# Antibody changes against the *Staphylococcus aureus* anti-sigma-B factor antagonist

Target sequence: MNLNIETTTQDKFYEVKVGGELDVYTVPELEEVLTPMRQDGTRDIYVNLENVSYMDSTGLGLFVGTLKALNQNDKELYILGVSDRIGRLFEITGLKDLMHVNEGTEVE

Starting Fv, numbered sequentially along each chain: VH: EVQLVESGGGLVKPGGSLRLSCAASGFDIDFNNMHWVRQTPEKRLEWVATIRSDEGDTYFPDSVKGRFTISRDNAKNSLYLQMNSLRAEDTAVYYCARIAFGYEDYGLVPQEVWGQGTTVTVSS VL: DIVMTQTPLSLSVTPGQPASISCKSSQRPPPKTRYQFLNWYLQKPGQSPQLLIYYASEPASGVPDRFSGSGSGTDFTLKISRVEAEDVGVYYCMQFLPHLFTFGGGTKVEIK

Co-folded model of the target and the binder:
Amino acid sequence: MNLNIETTTQDKFYEVKVGGELDVYTVPELEEVLTPMRQDGTRDIYVNLENVSYMDSTGLGLFVGTLKALNQNDKELYILGVSDRIGRLFEITGLKDLMHVNEGTEVE
Amino acid sequence: EVQLVESGGGLVKPGGSLRLSCAASGFDIDFNNMHWVRQTPEKRLEWVATIRSDEGDTYFPDSVKGRFTISRDNAKNSLYLQMNSLRAEDTAVYYCARIAFGYEDYGLVPQEVWGQGTTVTVSS
Amino acid sequence: DIVMTQTPLSLSVTPGQPASISCKSSQRPPPKTRYQFLNWYLQKPGQSPQLLIYYASEPASGVPDRFSGSGSGTDFTLKISRVEAEDVGVYYCMQFLPHLFTFGGGTKVEIK
Repeated sequence: MNLNIETTTQDKFYEVKVGGELDVYTVPELEEVLTPMRQDGTRDIYVNLENVSYMDSTGLGLFVGTLKALNQNDKELYILGVSDRIGRLFEITGLKDLMHVNEGTEVE
Repeated sequence: EVQLVESGGGLVKPGGSLRLSCAASGFDIDFNNMHWVRQTPEKRLEWVATIRSDEGDTYFPDSVKGRFTISRDNAKNSLYLQMNSLRAEDTAVYYCARIAFGYEDYGLVPQEVWGQGTTVTVSS
Repeated sequence: DIVMTQTPLSLSVTPGQPASISCKSSQRPPPKTRYQFLNWYLQKPGQSPQLLIYYASEPASGVPDRFSGSGSGTDFTLKISRVEAEDVGVYYCMQFLPHLFTFGGGTKVEIK
């Protein structure tokens, strides 16, 4: 099953809504979307995971890489709409200390 | 150090059962897709099972579907393959494997790990 | 069912000479990204398979420059520019799709 990826460019940030499953097969699709955004140095990125039904360590790895690229330009990564299960992945790995992870979907 | 170690192989008669184990160290199996791949005496490699990260969805090729099950025990950081109704063609070296990607400055980087394998022989 | 056909089945190579291995898929998976979901593995004698090339052309960590992969769609090639004694073993291609992993039949590489 494909990822469903919807992007919106706002004045100060990118919004990326993701639906489906994030694993070794699908992560390359999201990586192609995120790469130009994280490299251009202009905006924070908000990734909405509310419609993501599955994520494993491959998905976490992509967000770590995205965060590192954003931080080189003093920009931030926000992860929104995490389920309890996905939120636990961020918590157990310690990634909640490194990036903004929220269960809600509101842009801050 | 990331490592996978298989055990539980042996000699079994057709129609019998065997449970293989794979102990993981250096990473948590419940955050990864985990796989079993077997190598026949003819040196063919065949994928035989996948279990997804902690959601527990499992996948099998038709050749073993209904006879094999895959599971994990997060407390022991271990992966299991239960093989039932064994046949001579199931004779193989069984590897467990992690197939995943991490991320480094230059993009997606594979984090693939294979165990050393355990031998299963199905013979009268 | 997908069938992955490797040729040749075996190679006997003088050290320092090149080698080339072909892998052909019976089906072309629909392209979703620029990535080709085809990996190459080497299994050295007495060892488990180890990843050499991922996404058809990307070298895995620590893989020497003499290994290169190319191809797209259904036709893929692994090249070894100069075969060394440590390169002996069986080479496999593997195509992956969601919930389906298919290996080629293997190519045995020996030193002449």

All structures and outcomes here are computed predictions about the interface, not measurements.

## Candidate 1

Problem: VH Phe31 lies against target Leu89 and Ile92 and hydrogen-bonds through its backbone to target Ser57. What does VH p.Phe31Val do?

Solution: It is predicted to be neutral, so the starting design remains the running best. Valine keeps these partners and adds target Thr93, suggesting that this hydrophobic patch does not require a ring.

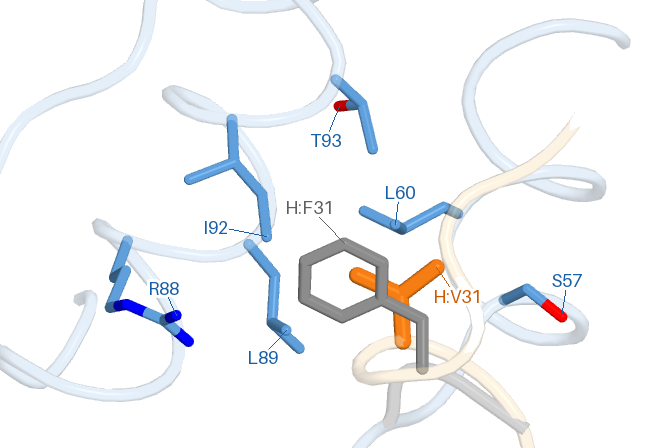
VH p.Phe31Val, old side chain gray and new orange, with target residues including Ser57, Leu89 and Ile92 in blue. Each close-up shows one of several predicted models, with close polar atoms joined by dashes; a bond that most other predictions lack is treated as absent in the text.

## Candidate 2

Problem: VH Pro110, in CDR-H3, has no stable contact with the target. How does VH p.Pro110Asp fare?

Solution: It gives a predicted gain and is kept. Aspartate makes no stable contact either, though VH Asp30 gains a salt bridge to target Arg85. Replacing the rigid proline may let the loop settle differently, but direct contacts do not explain the gain.

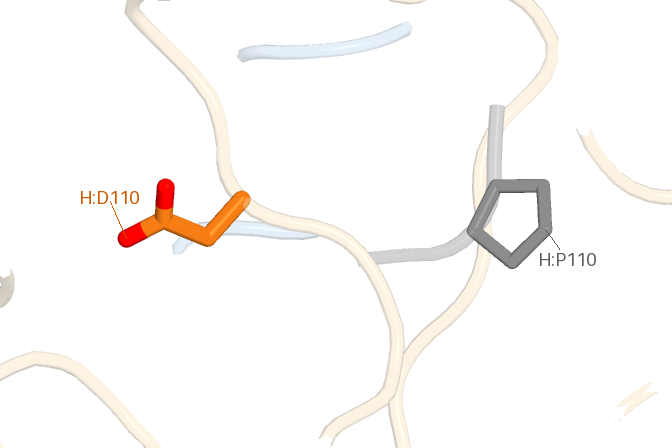
VH p.Pro110Asp, with the old binder overlaid on the new pose and no target residue near enough to draw.

## Candidate 3

Problem: VH Ser53, in CDR-H2, hydrogen-bonds to target Tyr54 and, through its backbone, Arg85. What follows from VH p.Ser53Gly?

Solution: It scores slightly above the running best and is carried forward. Glycine makes a backbone hydrogen bond to target Tyr54, so the serine hydroxyl appears dispensable.

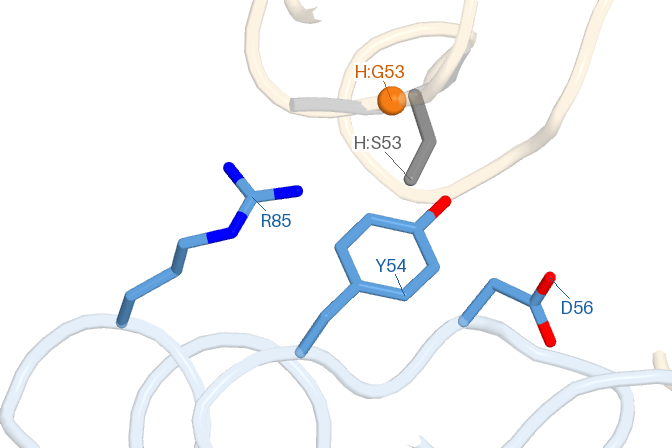
VH p.Ser53Gly beside target Tyr54, Asp56 and Arg85.

## Candidate 4

Problem: VH Asp28 touches target Ile92, VH Glu104 meets target Gly65, and VL Phe96 rests on target Val24 and Tyr25. What is the effect of VH p.Asp28Tyr + VH p.Glu104Gly + VL p.Phe96His?

Solution: The combination is computed to be unfavorable and is dropped. VH Tyr28 still touches target Ile92, and VH Gly104 has no stable partner. VL His96 hydrogen-bonds to target Tyr25 but leaves Val24. Reduced packing may be the cost, though this candidate cannot single out a cause.

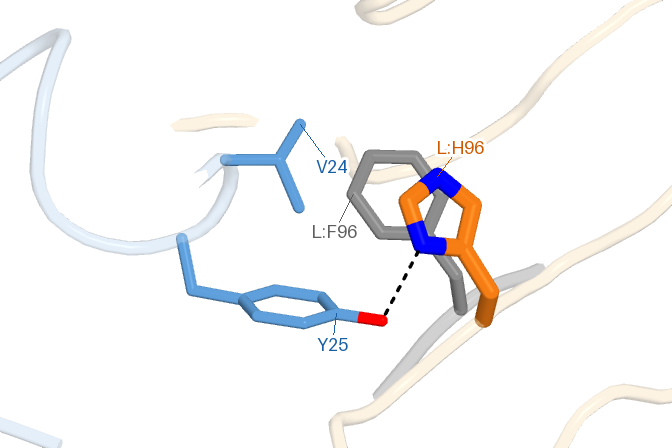
VL p.Phe96His beside target Val24 and Tyr25.

## Candidate 5

Problem: In the running best, VH Phe31 contacts target Arg85, Arg88, Leu89 and Ile92, while VH Asp28 and Glu104 touch target Ile92 and Gly65, respectively. What is the effect of VH p.Asp28Tyr + VH p.Phe31Val + VH p.Glu104Gly?

Solution: The predicted gain is large, and all three changes are kept. VH Tyr28 stays on target Ile92. VH Val31 nestles among target Leu60, Leu89 and Ile92 and bonds backbone to backbone with Ser57. The VH Gly104 backbone hydrogen-bonds to target Gly61 and Lys68.

Smaller side chains may let CDR-H1 and CDR-H3 approach the target helices more closely. Credit belongs to the combination, since the valine alone was neutral in the starting design.

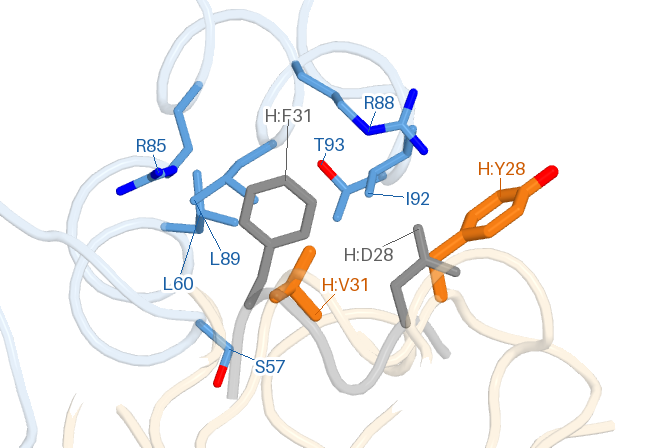
VH p.Phe31Val + VH p.Asp28Tyr with target residues including Ser57, Leu60, Leu89 and Ile92.

## Candidate 6

Problem: VH Val109, in CDR-H3, contacts target Ser57, Leu60 and Thr93, with a backbone hydrogen bond to Ser57. How does VH p.Val109Asn compare?

Solution: It scores below the running best and is discarded. Asparagine hydrogen-bonds to target Ser57 and Thr58 but leaves Leu60 and Thr93, and VH Gly104 loses its backbone bonds. The new polar contacts apparently cannot make up for these losses.

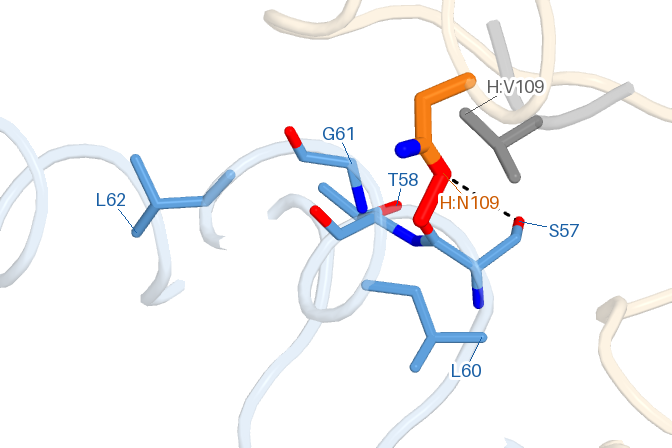
VH p.Val109Asn, with the old binder overlaid on the new pose, near target Ser57, Thr58, Leu60 and Gly61.

## Candidate 7

Problem: VH Asp54, in CDR-H2, sits against target Tyr54 and Arg85. What happens with VH p.Asp54Tyr?

Solution: A large predicted loss rules it out. The new tyrosine keeps both neighbors and reaches target Ile86 and the Met55 backbone, but VH Val31 loses its backbone bond to target Ser57 and its contact with Leu60. The ring may displace CDR-H1, and it also removes a negative charge beside an arginine.

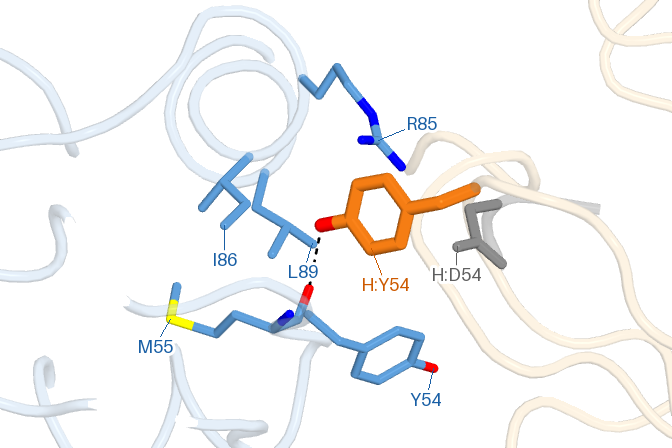
VH p.Asp54Tyr among target Tyr54, Met55, Arg85, Ile86 and Leu89.

## Candidate 8

Problem: VL Leu97, in CDR-L3, only grazes target Tyr25. What does VL p.Leu97Ser do?

Solution: It is predicted to be strongly deleterious, so leucine stays. Serine forms a backbone hydrogen bond to target Tyr25, but the antibody shifts, and CDR-H3 loses backbone bonds to target Gly61 and Lys68. Leucine may help set the antibody's orientation despite its slight contact.

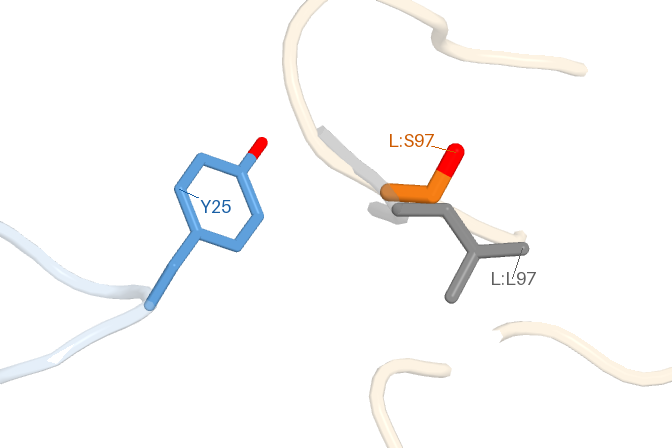
VL p.Leu97Ser beside target Tyr25.

## Candidate 9

Problem: VH Asp30 forms a salt bridge with target Arg88 and touches Ile92. VL Tyr35 lies on target Pro28 and Glu29 and hydrogen-bonds to Glu32, while VL Leu97 brushes target Tyr25. How does VH p.Asp30Glu + VL p.Tyr35Lys + VL p.Leu97Ser fare?

Solution: The set scores below the running best and is not kept. VH Glu30 preserves the salt bridge and VL Ser97 bonds to target Tyr25, but VL Lys35 retains only target Pro28, pairing with neither glutamate. Losing the ring may contribute. Why the set costs less than the serine alone is unclear.

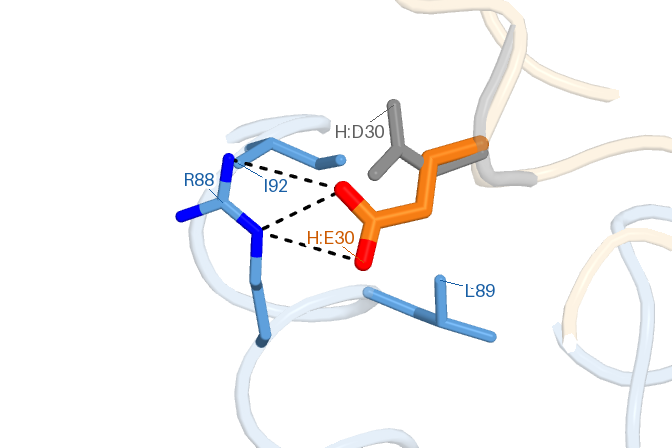
VH p.Asp30Glu near target Arg88, Leu89 and Ile92.

## Candidate 10

Problem: VH Val31 contacts target Ser57, Leu60, Leu89 and Ile92, and VH Asn33 hydrogen-bonds to target Tyr54. VL Tyr55 bonds to the target Val24 backbone and touches Pro28. What follows from VH p.Val31His + VH p.Asn33His + VL p.Tyr55Phe?

Solution: It is computed to be highly unfavorable and is dropped. The complex cannot be modelled reliably, so there are no new contacts to interpret. Crowding by the histidines or loss of the tyrosine hydroxyl is only a guess.

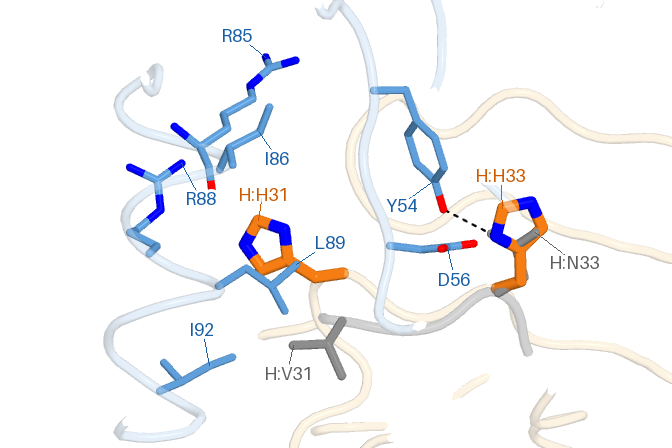
VH p.Val31His + VH p.Asn33His with target residues including Tyr54, Asp56, Leu89 and Ile92.

## Candidate 11

Problem: VH Asn33, in CDR-H1, hydrogen-bonds to target Tyr54. How does VH p.Asn33Leu compare?

Solution: The result is a predicted loss, and asparagine remains. Leucine cannot make that bond and merely skims target Asp56, while VH Val31 parts from target Leu60 and Ile92. This site seems to prefer a small polar side chain.

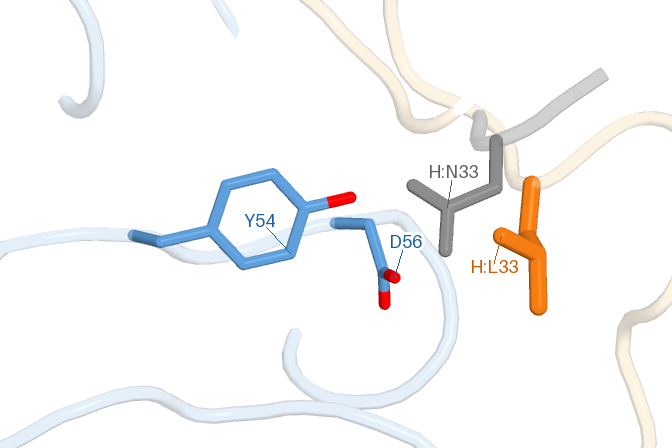
VH p.Asn33Leu beside target Tyr54 and Asp56.

## Candidate 12

Problem: VL Tyr35, in CDR-L1, covers target Pro28 and Glu29 and hydrogen-bonds to Glu32. What happens with VL p.Tyr35Asn?

Solution: It is predicted to be deleterious and is set aside. Asparagine holds no stable contact, and VL Arg34 loses its salt bridge to target Glu32. Tyrosine probably supplies a broad face and a far-reaching hydroxyl that neither asparagine nor lysine reproduces.

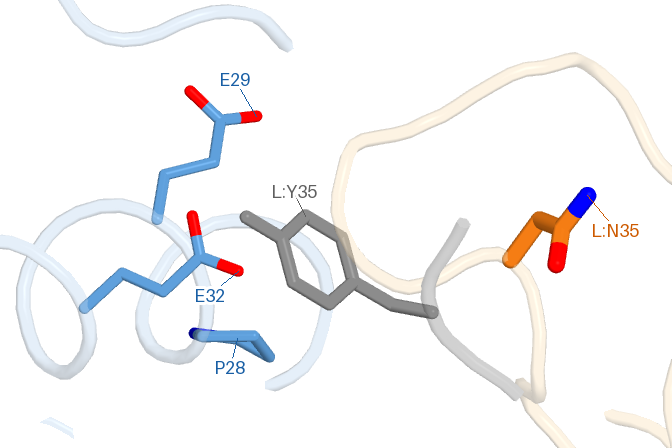
VL p.Tyr35Asn near target Pro28, Glu29 and Glu32.

## Candidate 13

Problem: VL Phe96, in CDR-L3, rests on target Val24 and Tyr25, with a backbone hydrogen bond to the latter. What does VL p.Phe96His do alone?

Solution: It scores far below the running best, so phenylalanine stays. Histidine touches both residues and hydrogen-bonds to target Tyr25, yet VH Tyr28 and Asp30 lose target Ile92. The more polar ring may suit this patch poorly and unsettle distant contacts, which could also account for candidate 4.

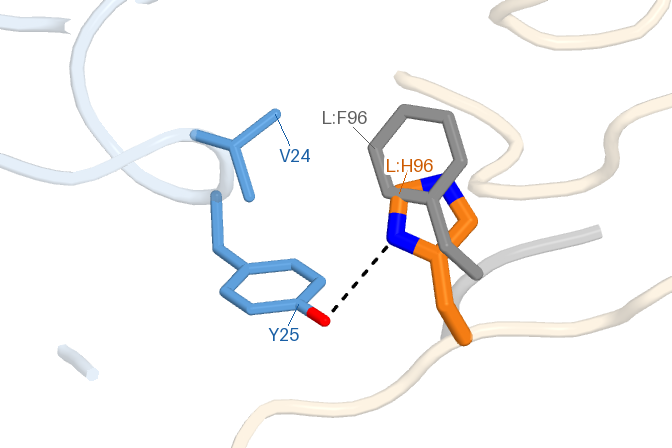
VL p.Phe96His with target Val24 and Tyr25.

## Candidate 14

Problem: VH Asp30, in CDR-H1, forms a salt bridge with target Arg88 and touches Ile92. How does VH p.Asp30Met fare?

Solution: It is computed to be unfavorable and is not adopted. Methionine keeps target Ile92 but forfeits the salt bridge, suggesting that the negative charge matters.

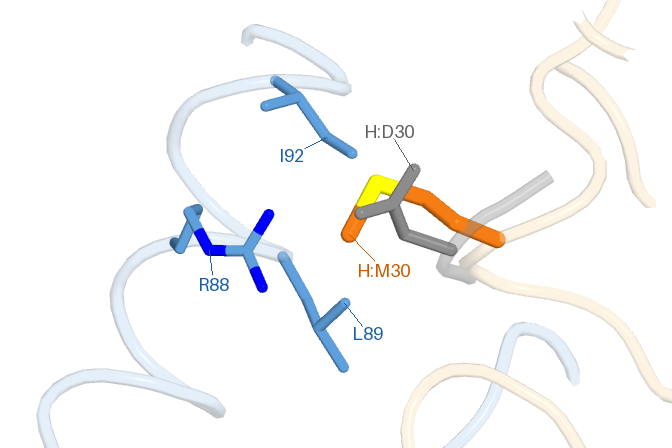
VH p.Asp30Met beside target Arg88, Leu89 and Ile92.

## The final design and what the target wants

Candidate 5 is the overall best and scores far above the start. It carries VH p.Asp28Tyr + p.Phe31Val + p.Ser53Gly + p.Glu104Gly + p.Pro110Asp, with VL unchanged.

Final sequences: VH: EVQLVESGGGLVKPGGSLRLSCAASGFYIDVNNMHWVRQTPEKRLEWVATIRGDEGDTYFPDSVKGRFTISRDNAKNSLYLQMNSLRAEDTAVYYCARIAFGYGDYGLVDQEVWGQGTTVTVSS VL: DIVMTQTPLSLSVTPGQPASISCKSSQRPPPKTRYQFLNWYLQKPGQSPQLLIYYASEPASGVPDRFSGSGSGTDFTLKISRVEAEDVGVYYCMQFLPHLFTFGGGTKVEIK

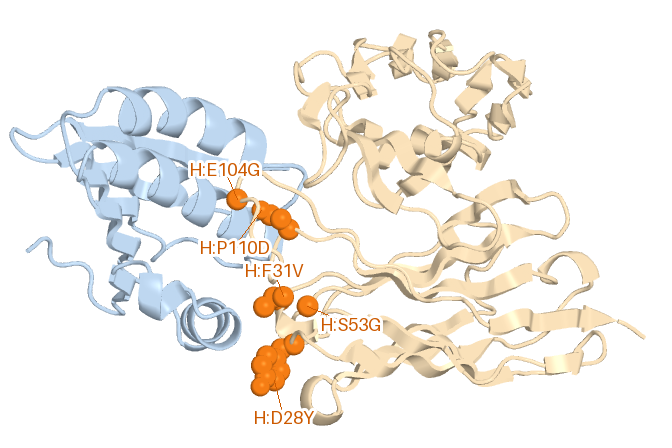
The final complex, target pale blue and binder pale orange, with side chains that differ from the start as orange spheres.

The predictions favor compact hydrophobic side chains, VH Val31 and Val109, on the target patch of Leu60, Leu89, Ile92 and Thr93, with backbone hydrogen bonds to target Ser57. VH Val31 is favored together with VH Tyr28 and Gly104, the glycine bonding to target Gly61 and Lys68. Aspartate is preferred to proline at VH 110, probably for indirect reasons.

Around that patch, they favor an acid at VH 30 facing target Arg88 and aspartate at VH 54 beside target Arg85. Near target Tyr54, they prefer asparagine at VH 33 and, slightly, glycine at VH 53. In VL, they favor Tyr35 on target Pro28 and Glu32, Phe96 on target Val24 and Tyr25, and leucine at position 97.

The predictions argue against the polar replacements tried at VH 109, VL 96 and VL 97, a bulky ring at VH 54, nonpolar residues at VH 30 and 33, and losing the ring at VL 35. A new local hydrogen bond often accompanies a predicted loss when contacts elsewhere give way.